An arginine sits midway along a strand of an actinomycete glutaredoxin, between a valine and a serine, offering a binder both a positive charge and a long hydrocarbon stem. That strand and the neighboring helices form the site for the nanobody considered here. All structures and changes in binding are computed, and none has been tested by experiment.

Target sequence: MTSSPITGTTTATITLVVSSGCHFCRDAQDALEEIGHDFPIQVRSIDLRSREGLRLAQQFRASMSPLVLVDGQFLSAGRLPRGKLRAVLSARAAQARTAS

Starting nanobody: QVQLVESGGGLVQAGGSLRLSCAASGRLILIQAIGWFRQAPGKEREFVAAIFWIDGSTYYADSVKGRFTISRDNAKNTVYLQMNSLKPEDTAVYYCAAQLIYEESDDPEDYDYWGQGTQVTVSS

Predicted starting complex, target first:
Amino acid sequence: MTSSPITGTTTATITLVVSSGCHFCRDAQDALEEIGHDFPIQVRSIDLRSREGLRLAQQFRASMSPLVLVDGQFLSAGRLPRGKLRAVLSARAAQARTAS
Amino acid sequence: QVQLVESGGGLVQAGGSLRLSCAASGRLILIQAIGWFRQAPGKEREFVAAIFWIDGSTYYADSVKGRFTISRDNAKNTVYLQMNSLKPEDTAVYYCAAQLIYEESDDPEDYDYWGQGTQVTVSS
């Protein structure tokens, strides 16, 4: 376990709903490893066939894997958008600083 | 992409204690759980214990409940199996394994990466 790269922020939970044979799931894992060096994140990987995975895919009408959530809010379905994720995490960190 | 290295095996007398370590390296942010399995000669690999990353919950096979404790070092990427009150029946090669997709499972097929194993021998 390493210290947070950005002081004053809490760890964001990234939920990754994956399926077998998922072409973009490895790319998503690569992206999360890279981004995790810069932002405090915790990754929760759920099988699409599980009760929770099915519920989330239905809730967000996800037609492609992986489904990616940040703190329970929809980010993407399919290839993980690195720039969008970094922007969301940066905005989250900025909001935490102003709210305190 | 995850590497697991077990250590701490050896020879111990019945009633003794031993602590196994599983050091994880590589793409650690993706790990959902670390489990321990064991395999005695001529037998199938069997589940021993697991610890889940996100909430720290633990699960044990009935044969080891009350004697074995699985734990995780908060500062390190290492999982321990503390084995107390050891019996000759505990003799086996012990493997640690990593799960990259969350699932409460004692099935080896649900674990994605495996260590090479460490021998534990309990003499009478």

Residues are numbered sequentially along each chain, without an antibody numbering scheme. In the starting model, the binder's CDR1 spans the target's helix at Q29 to E33 and its strand at I41 to S45. CDR2 lies against the target's Q42 and R44, while CDR3 meets V18, S45 and D47. Each design is compared with the template, the best sequence so far, and substitutions always refer to the binder.

In comparison to the starting template, the design carrying I54V and Y102L shows essentially no change in predicted affinity. In CDR2, I54 rests against the target's Q42 and R44, whereas valine, one carbon smaller, reaches only R44. In CDR3, position 102 keeps its main-chain hydrogen bond to the target's S45. Neither substitution is kept.

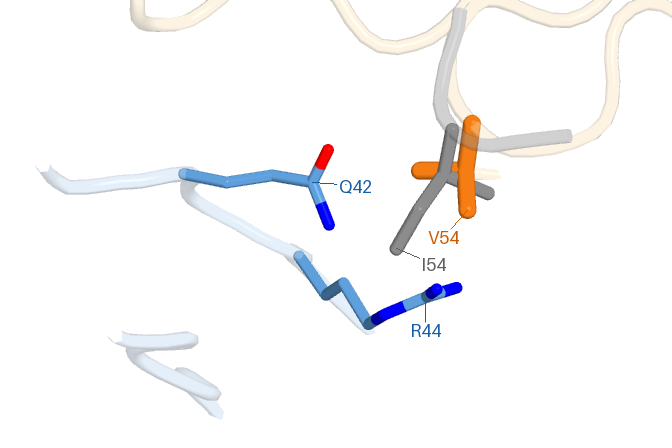
I54V beside the target's Q42 and R44, with the old side chain in gray, the new one in orange and target residues in blue. Only one of the repeated predictions is pictured each time, with dashes for its possible hydrogen bonds; the discussion ignores those that don't recur across predictions.

The model suggests that R27I with I101F leaves affinity lower than before, and the pair is set aside. R27 in CDR1 forms salt bridges with the target's D30 and E33 and a hydrogen bond to the backbone of Q29, none of which an isoleucine side chain can supply. Phenylalanine may also be too bulky where I101 of CDR3 meets the target's V18 and D47. No reliable pose emerges to distinguish these explanations.

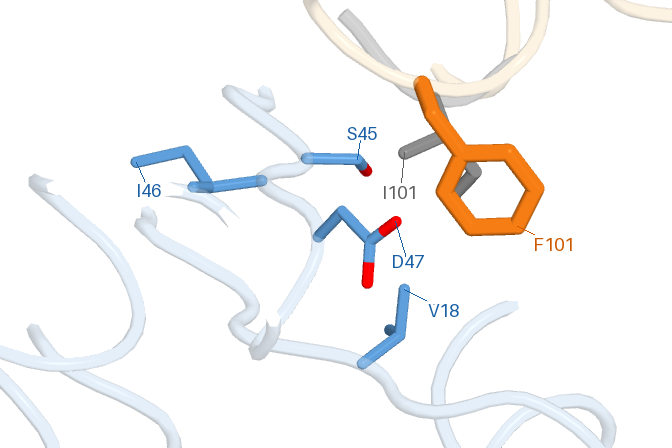
I101F, laid onto the earlier design's pose, near the target's V18, S45, I46 and D47.

With G26L and Y102R, predicted binding comes out weaker than for the template, which stays in place. G26 in CDR1 has no steady contact, though glycine may permit a turn that leucine resists. Arginine at 102 would put a positive charge where the binder pairs with the target's S45, next to R44. The docking is uncertain, so both reasons are conjecture.

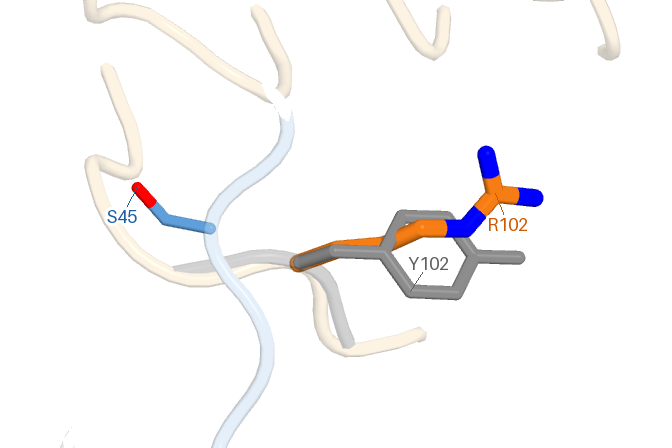
Y102R beside the target's S45.

The predicted effect of Y102L alone is favorable, and this design becomes the template. The main-chain hydrogen bond to the target's S45 persists, so the contacts do not explain the gain. The result does imply that I54V cancels this benefit in the first design, perhaps by giving up the target's Q42.

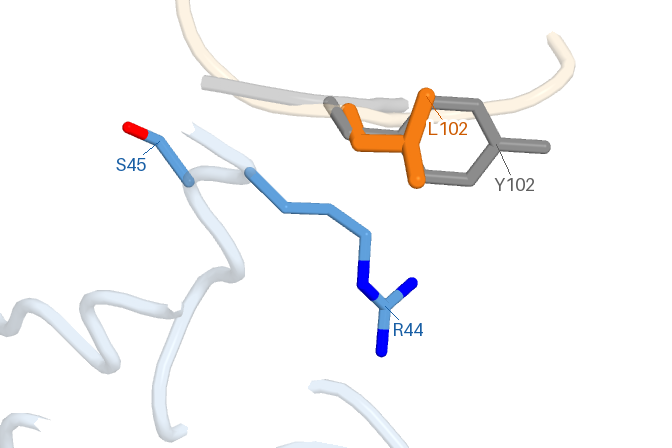
Y102L beside the target's R44 and S45.

With Q32L and I101K, the modeled interaction is severely undermined, and both are discarded. Q32 in CDR1 hydrogen-bonds to the backbone of the target's V43 and S45 and lies against R44 and S45. Leucine has no amide to make such bonds, while lysine at 101 brings a charge toward the nonpolar V18 of the target. Either could account for the lack of a dependable pose.

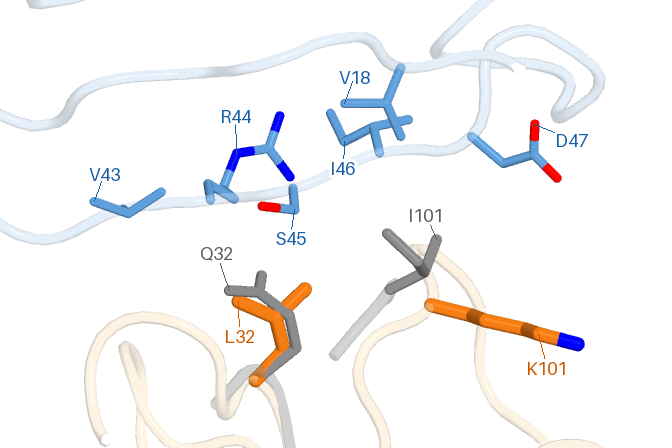
Q32L and I101K, laid onto the earlier design's pose, near the target's V18 and V43 to D47.

Relative to the template, the binder carrying only Q32N shows a large loss of predicted affinity and is dropped. Asparagine retains the amide but holds it one methylene closer to the main chain. The model finds no convincing placement, which suggests that, in this template, the amide needs glutamine's reach to engage the target's backbone at both V43 and S45.

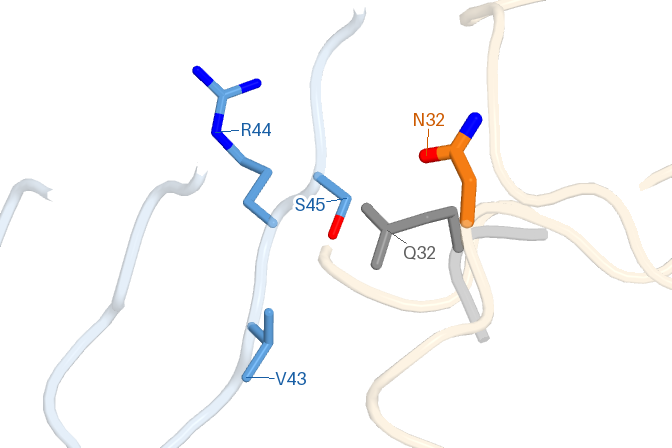
Q32N, laid onto the earlier design's pose, beside the target's V43, R44 and S45.

The model suggests that L30V leaves affinity far lower than before, so leucine stays. L30 in CDR1 leans on Q29 of the target's helix, and with valine the pose becomes unreliable. The shorter side chain may fall short of the helix, or its branching next to the backbone may distort the loop.

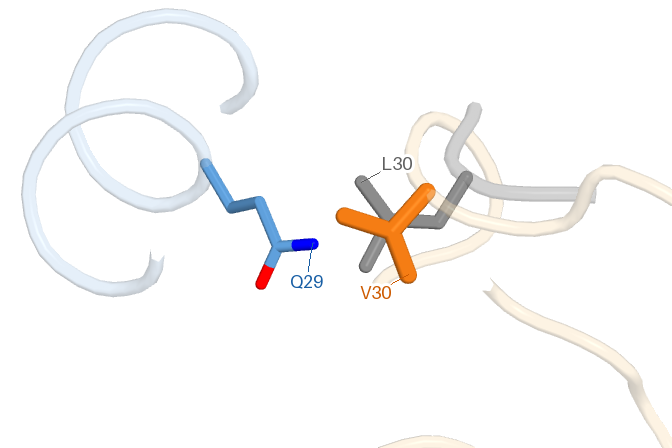
L30V near the target's Q29.

With I54Y and I101T, binding is predicted to be much weaker, and the template is unchanged. Tyrosine places a large ring where isoleucine fits against the target's Q42 and R44. Threonine makes the surface facing the target's V18 and D47 smaller and more polar. With no settled complex to examine, neither can be singled out.

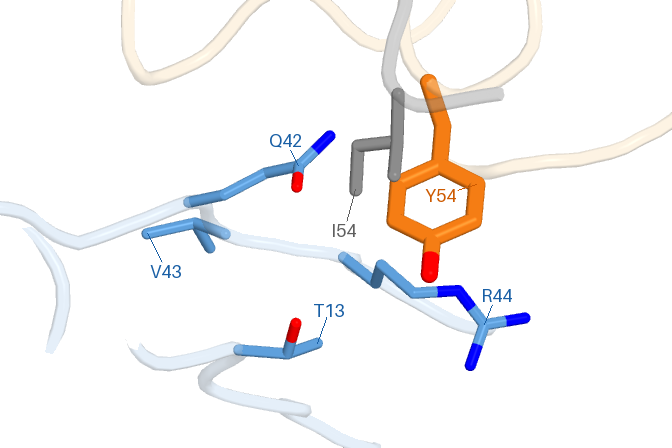
I54Y among the target's T13, Q42, V43 and R44.

For I29L, the computed effect on binding is favorable, and the substitution is carried forward. I29 in CDR1 sits between helix and strand, touching the target's E33, I41 and V43. Leucine keeps I41 and V43 and reaches L32, while the binder's L102 gains contact with the target's I46. Moving the branch one carbon outward probably gives a better fit to this hydrophobic patch.

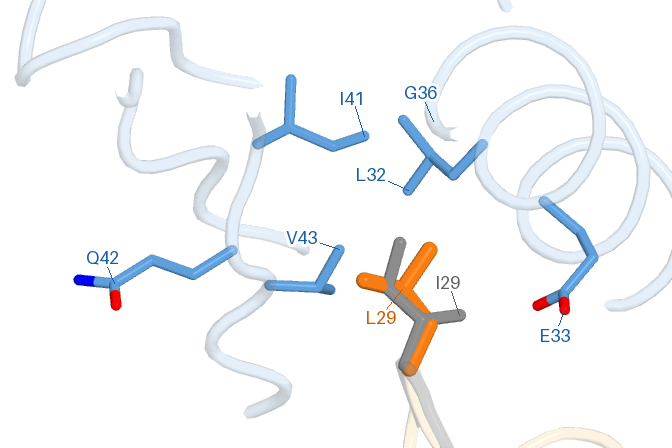
I29L among the target's L32, E33, I41 and V43.

The combination of Q32N, F52E and D55K greatly undermines the predicted interaction and is rejected. The binder's F52 and D55, both in CDR2, have no steady contacts in the template, and the variant has no trustworthy pose. Because shortening Q32 is already damaging on its own, this design says little about the two changes in charge.

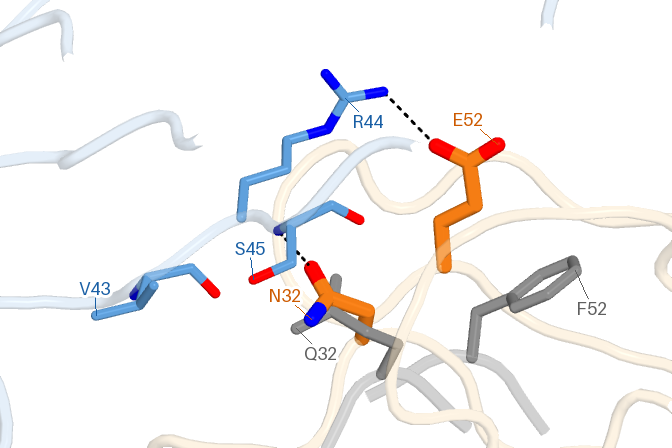
Q32N and F52E near the target's V43, R44 and S45.

Compared with the template, the binder carrying Q32N and L100K shows a steep loss of predicted affinity, and it too is dropped. L100 in CDR3 only grazes the target's S45. The model cannot place the variant with confidence, so lysine here evidently does not compensate for the shorter amide at 32.

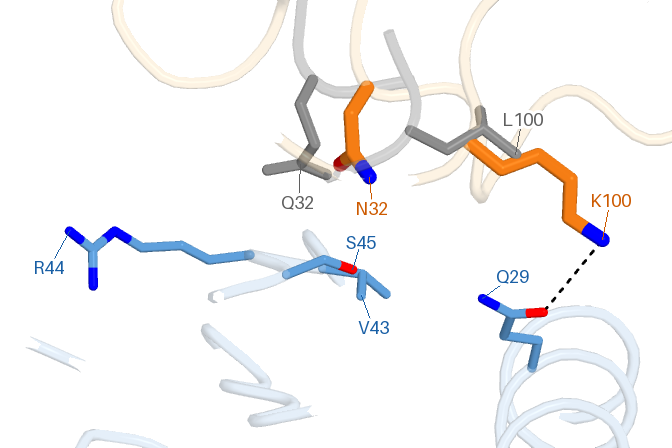
Q32N and L100K near the target's Q29, V43, R44 and S45.

The model suggests that L29I with L102G leaves affinity far below that of the template, and neither is adopted. Isoleucine at 29 merely restores an earlier template that docks well, so the loss of a defined pose points to glycine. It removes the side chain that meets the target's I46 and may loosen the backbone that pairs with S45.

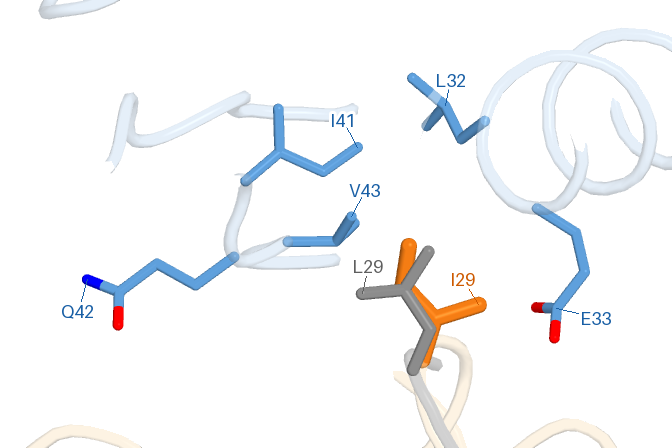
L29I, laid onto the earlier design's pose, among the target's L32, E33, I41 and V43.

With L29K and I54N, expected binding comes out much weaker, and the template stands. Lysine brings a charge to the target's hydrophobic L32, I41 and V43, while asparagine offers less nonpolar surface to Q42 and the stem of R44. Both are plausible costs, but the pose is too doubtful to apportion them.

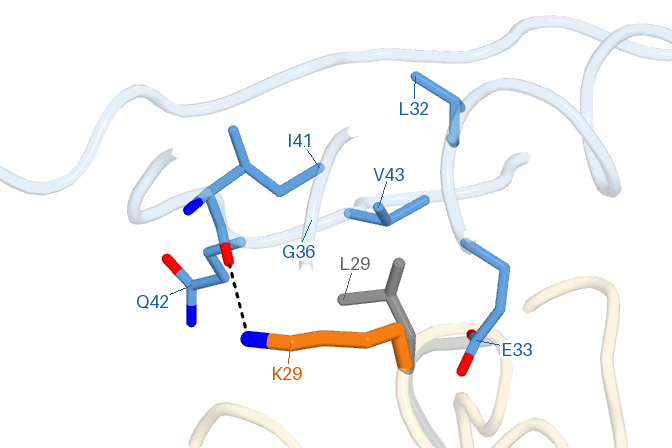
L29K among the target's L32, E33, I41 and V43.

The predicted effect of F52E with E103K is favorable, and both enter the template. Position 52 in CDR2 has no steady contact before or after. E103 in CDR3, close to the target's like-charged D47 in the starting model, has none in the template either, but K103 settles against D47. The binder's I101 gains the target's S45, while L102 loses I46. Reversing the charge beside an aspartate is a reasonable explanation, although it is not tested alone.

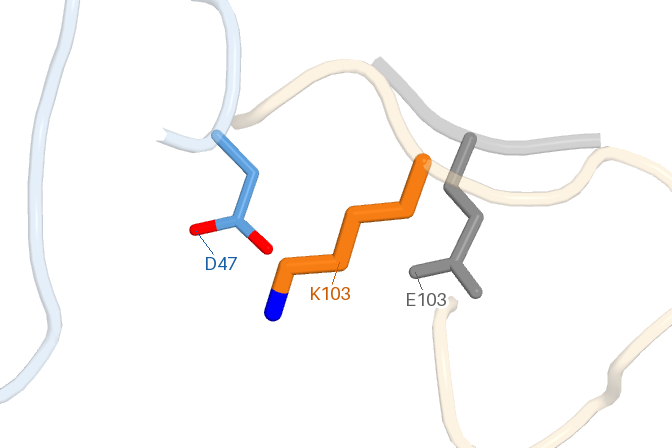
E103K beside the target's D47.

With L29K and L102I, the modeled interaction is badly undermined, and the pair is discarded. K29 abandons the target's L32, E33, I41 and V43 and touches G36 instead, and the binder's R27 loses its salt bridge to E33. I102 keeps the main-chain bond to the target's S45 and adds one to D47. The vacated hydrophobic patch is therefore the likelier cause.

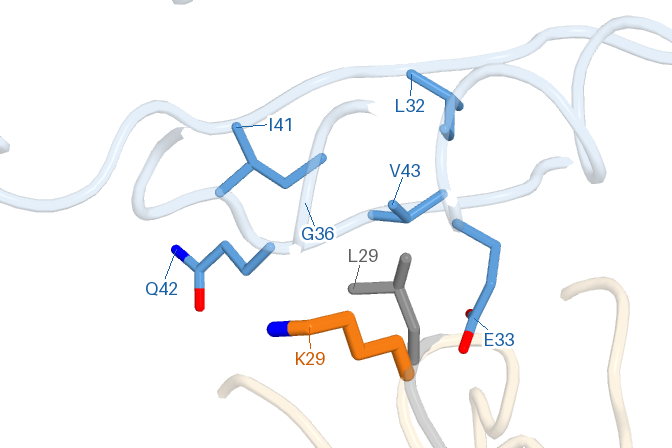
L29K near the target's L32, E33, G36, I41 and V43.

In comparison to the template, the binder carrying D55K, L100K and D106N shows a gain in predicted affinity and replaces it. The local contacts hardly explain this. D55 just brushes the target's R44, and K55 puts a like charge near it. K100 only skims the target's Q29 and S45, and position 106 remains without steady contact. Elsewhere, the binder's L30 gains the target's E33 and V43, and E104 gains S50, while R27 loses its salt bridge to D30 and L29 loses L32. The benefit may come from a shift across the whole interface.

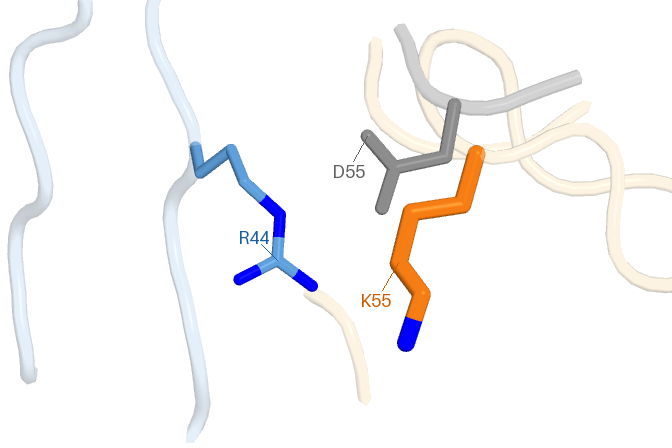
D55K beside the target's R44.

The model suggests that Q32N with Q99R leaves affinity higher than before, and both are kept. N32 retains the hydrogen bond to the target's V43 backbone and the contact with R44, but lets go of S45. Position 99 in CDR3 has no steady contact either way. The binder's E52 now forms a salt bridge with the target's R44, and K55 and L102 also close against that arginine. Meanwhile, R27 packs less closely on the target's E33, and I101 loses S45. The new support around R44 may be why asparagine is tolerated here, but the roles of R99 and the earlier substitutions cannot be separated.

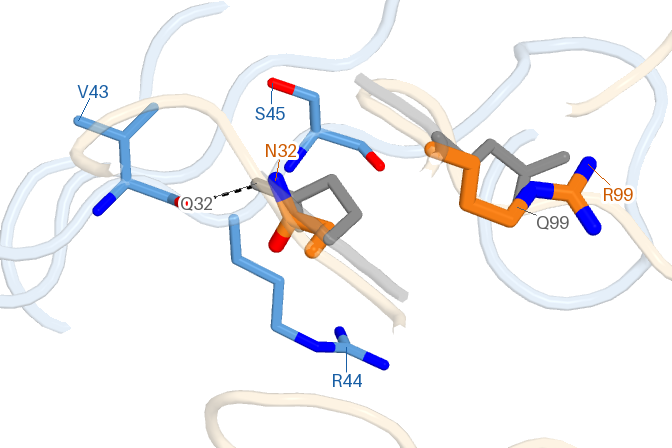
Q32N and Q99R near the target's V43, R44 and S45.

This design is the best of the series, with a confidently modeled interface and far stronger predicted binding than the starting nanobody. It carries I29L, Q32N, F52E, D55K, Q99R, L100K, Y102L, E103K and D106N.

Final nanobody: QVQLVESGGGLVQAGGSLRLSCAASGRLLLINAIGWFRQAPGKEREFVAAIEWIKGSTYYADSVKGRFTISRDNAKNTVYLQMNSLKPEDTAVYYCAARKILKESNDPEDYDYWGQGTQVTVSS

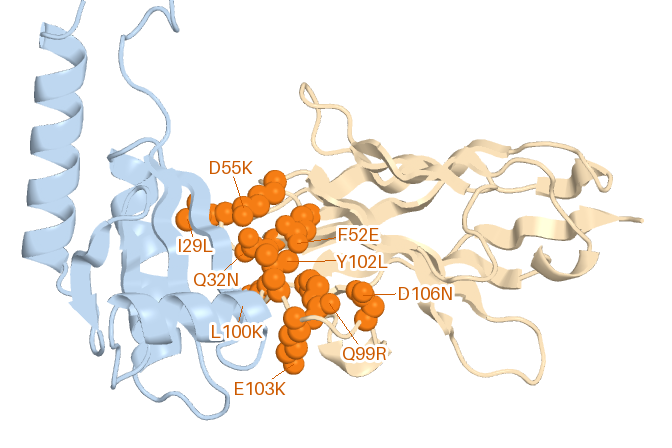
The final complex, with the target in pale blue, the binder in pale orange and side chains that differ from the start as orange spheres.

The predictions favor a binder that combines hydrophobic packing with hydrogen bonds to the target's strand. In CDR1, they favor leucine at 29 against the target's I41 and V43, leucine at 30 against Q29, E33 and V43, and arginine at 27 paired with E33. Position 32 appears to need an amide directed at the target's backbone, with asparagine succeeding only alongside R99 in the last template.

Around the target's R44, the favored arrangement is isoleucine at 54, glutamate at 52 and lysine at 55, which also forms a salt bridge with the target's own E52. In CDR3, it is isoleucine at 101 against the target's V18, leucine at 102 with its main chain bonded to S45 and D47, lysine at 103 beside D47, and glutamate at 104 reaching S50 and the backbone of R51.

The predictions discourage valine at 30, glycine at 102 and lysine at 29. They also give reason to be wary of replacing the isoleucines at 54 and 101, although those positions are only ever varied together with others.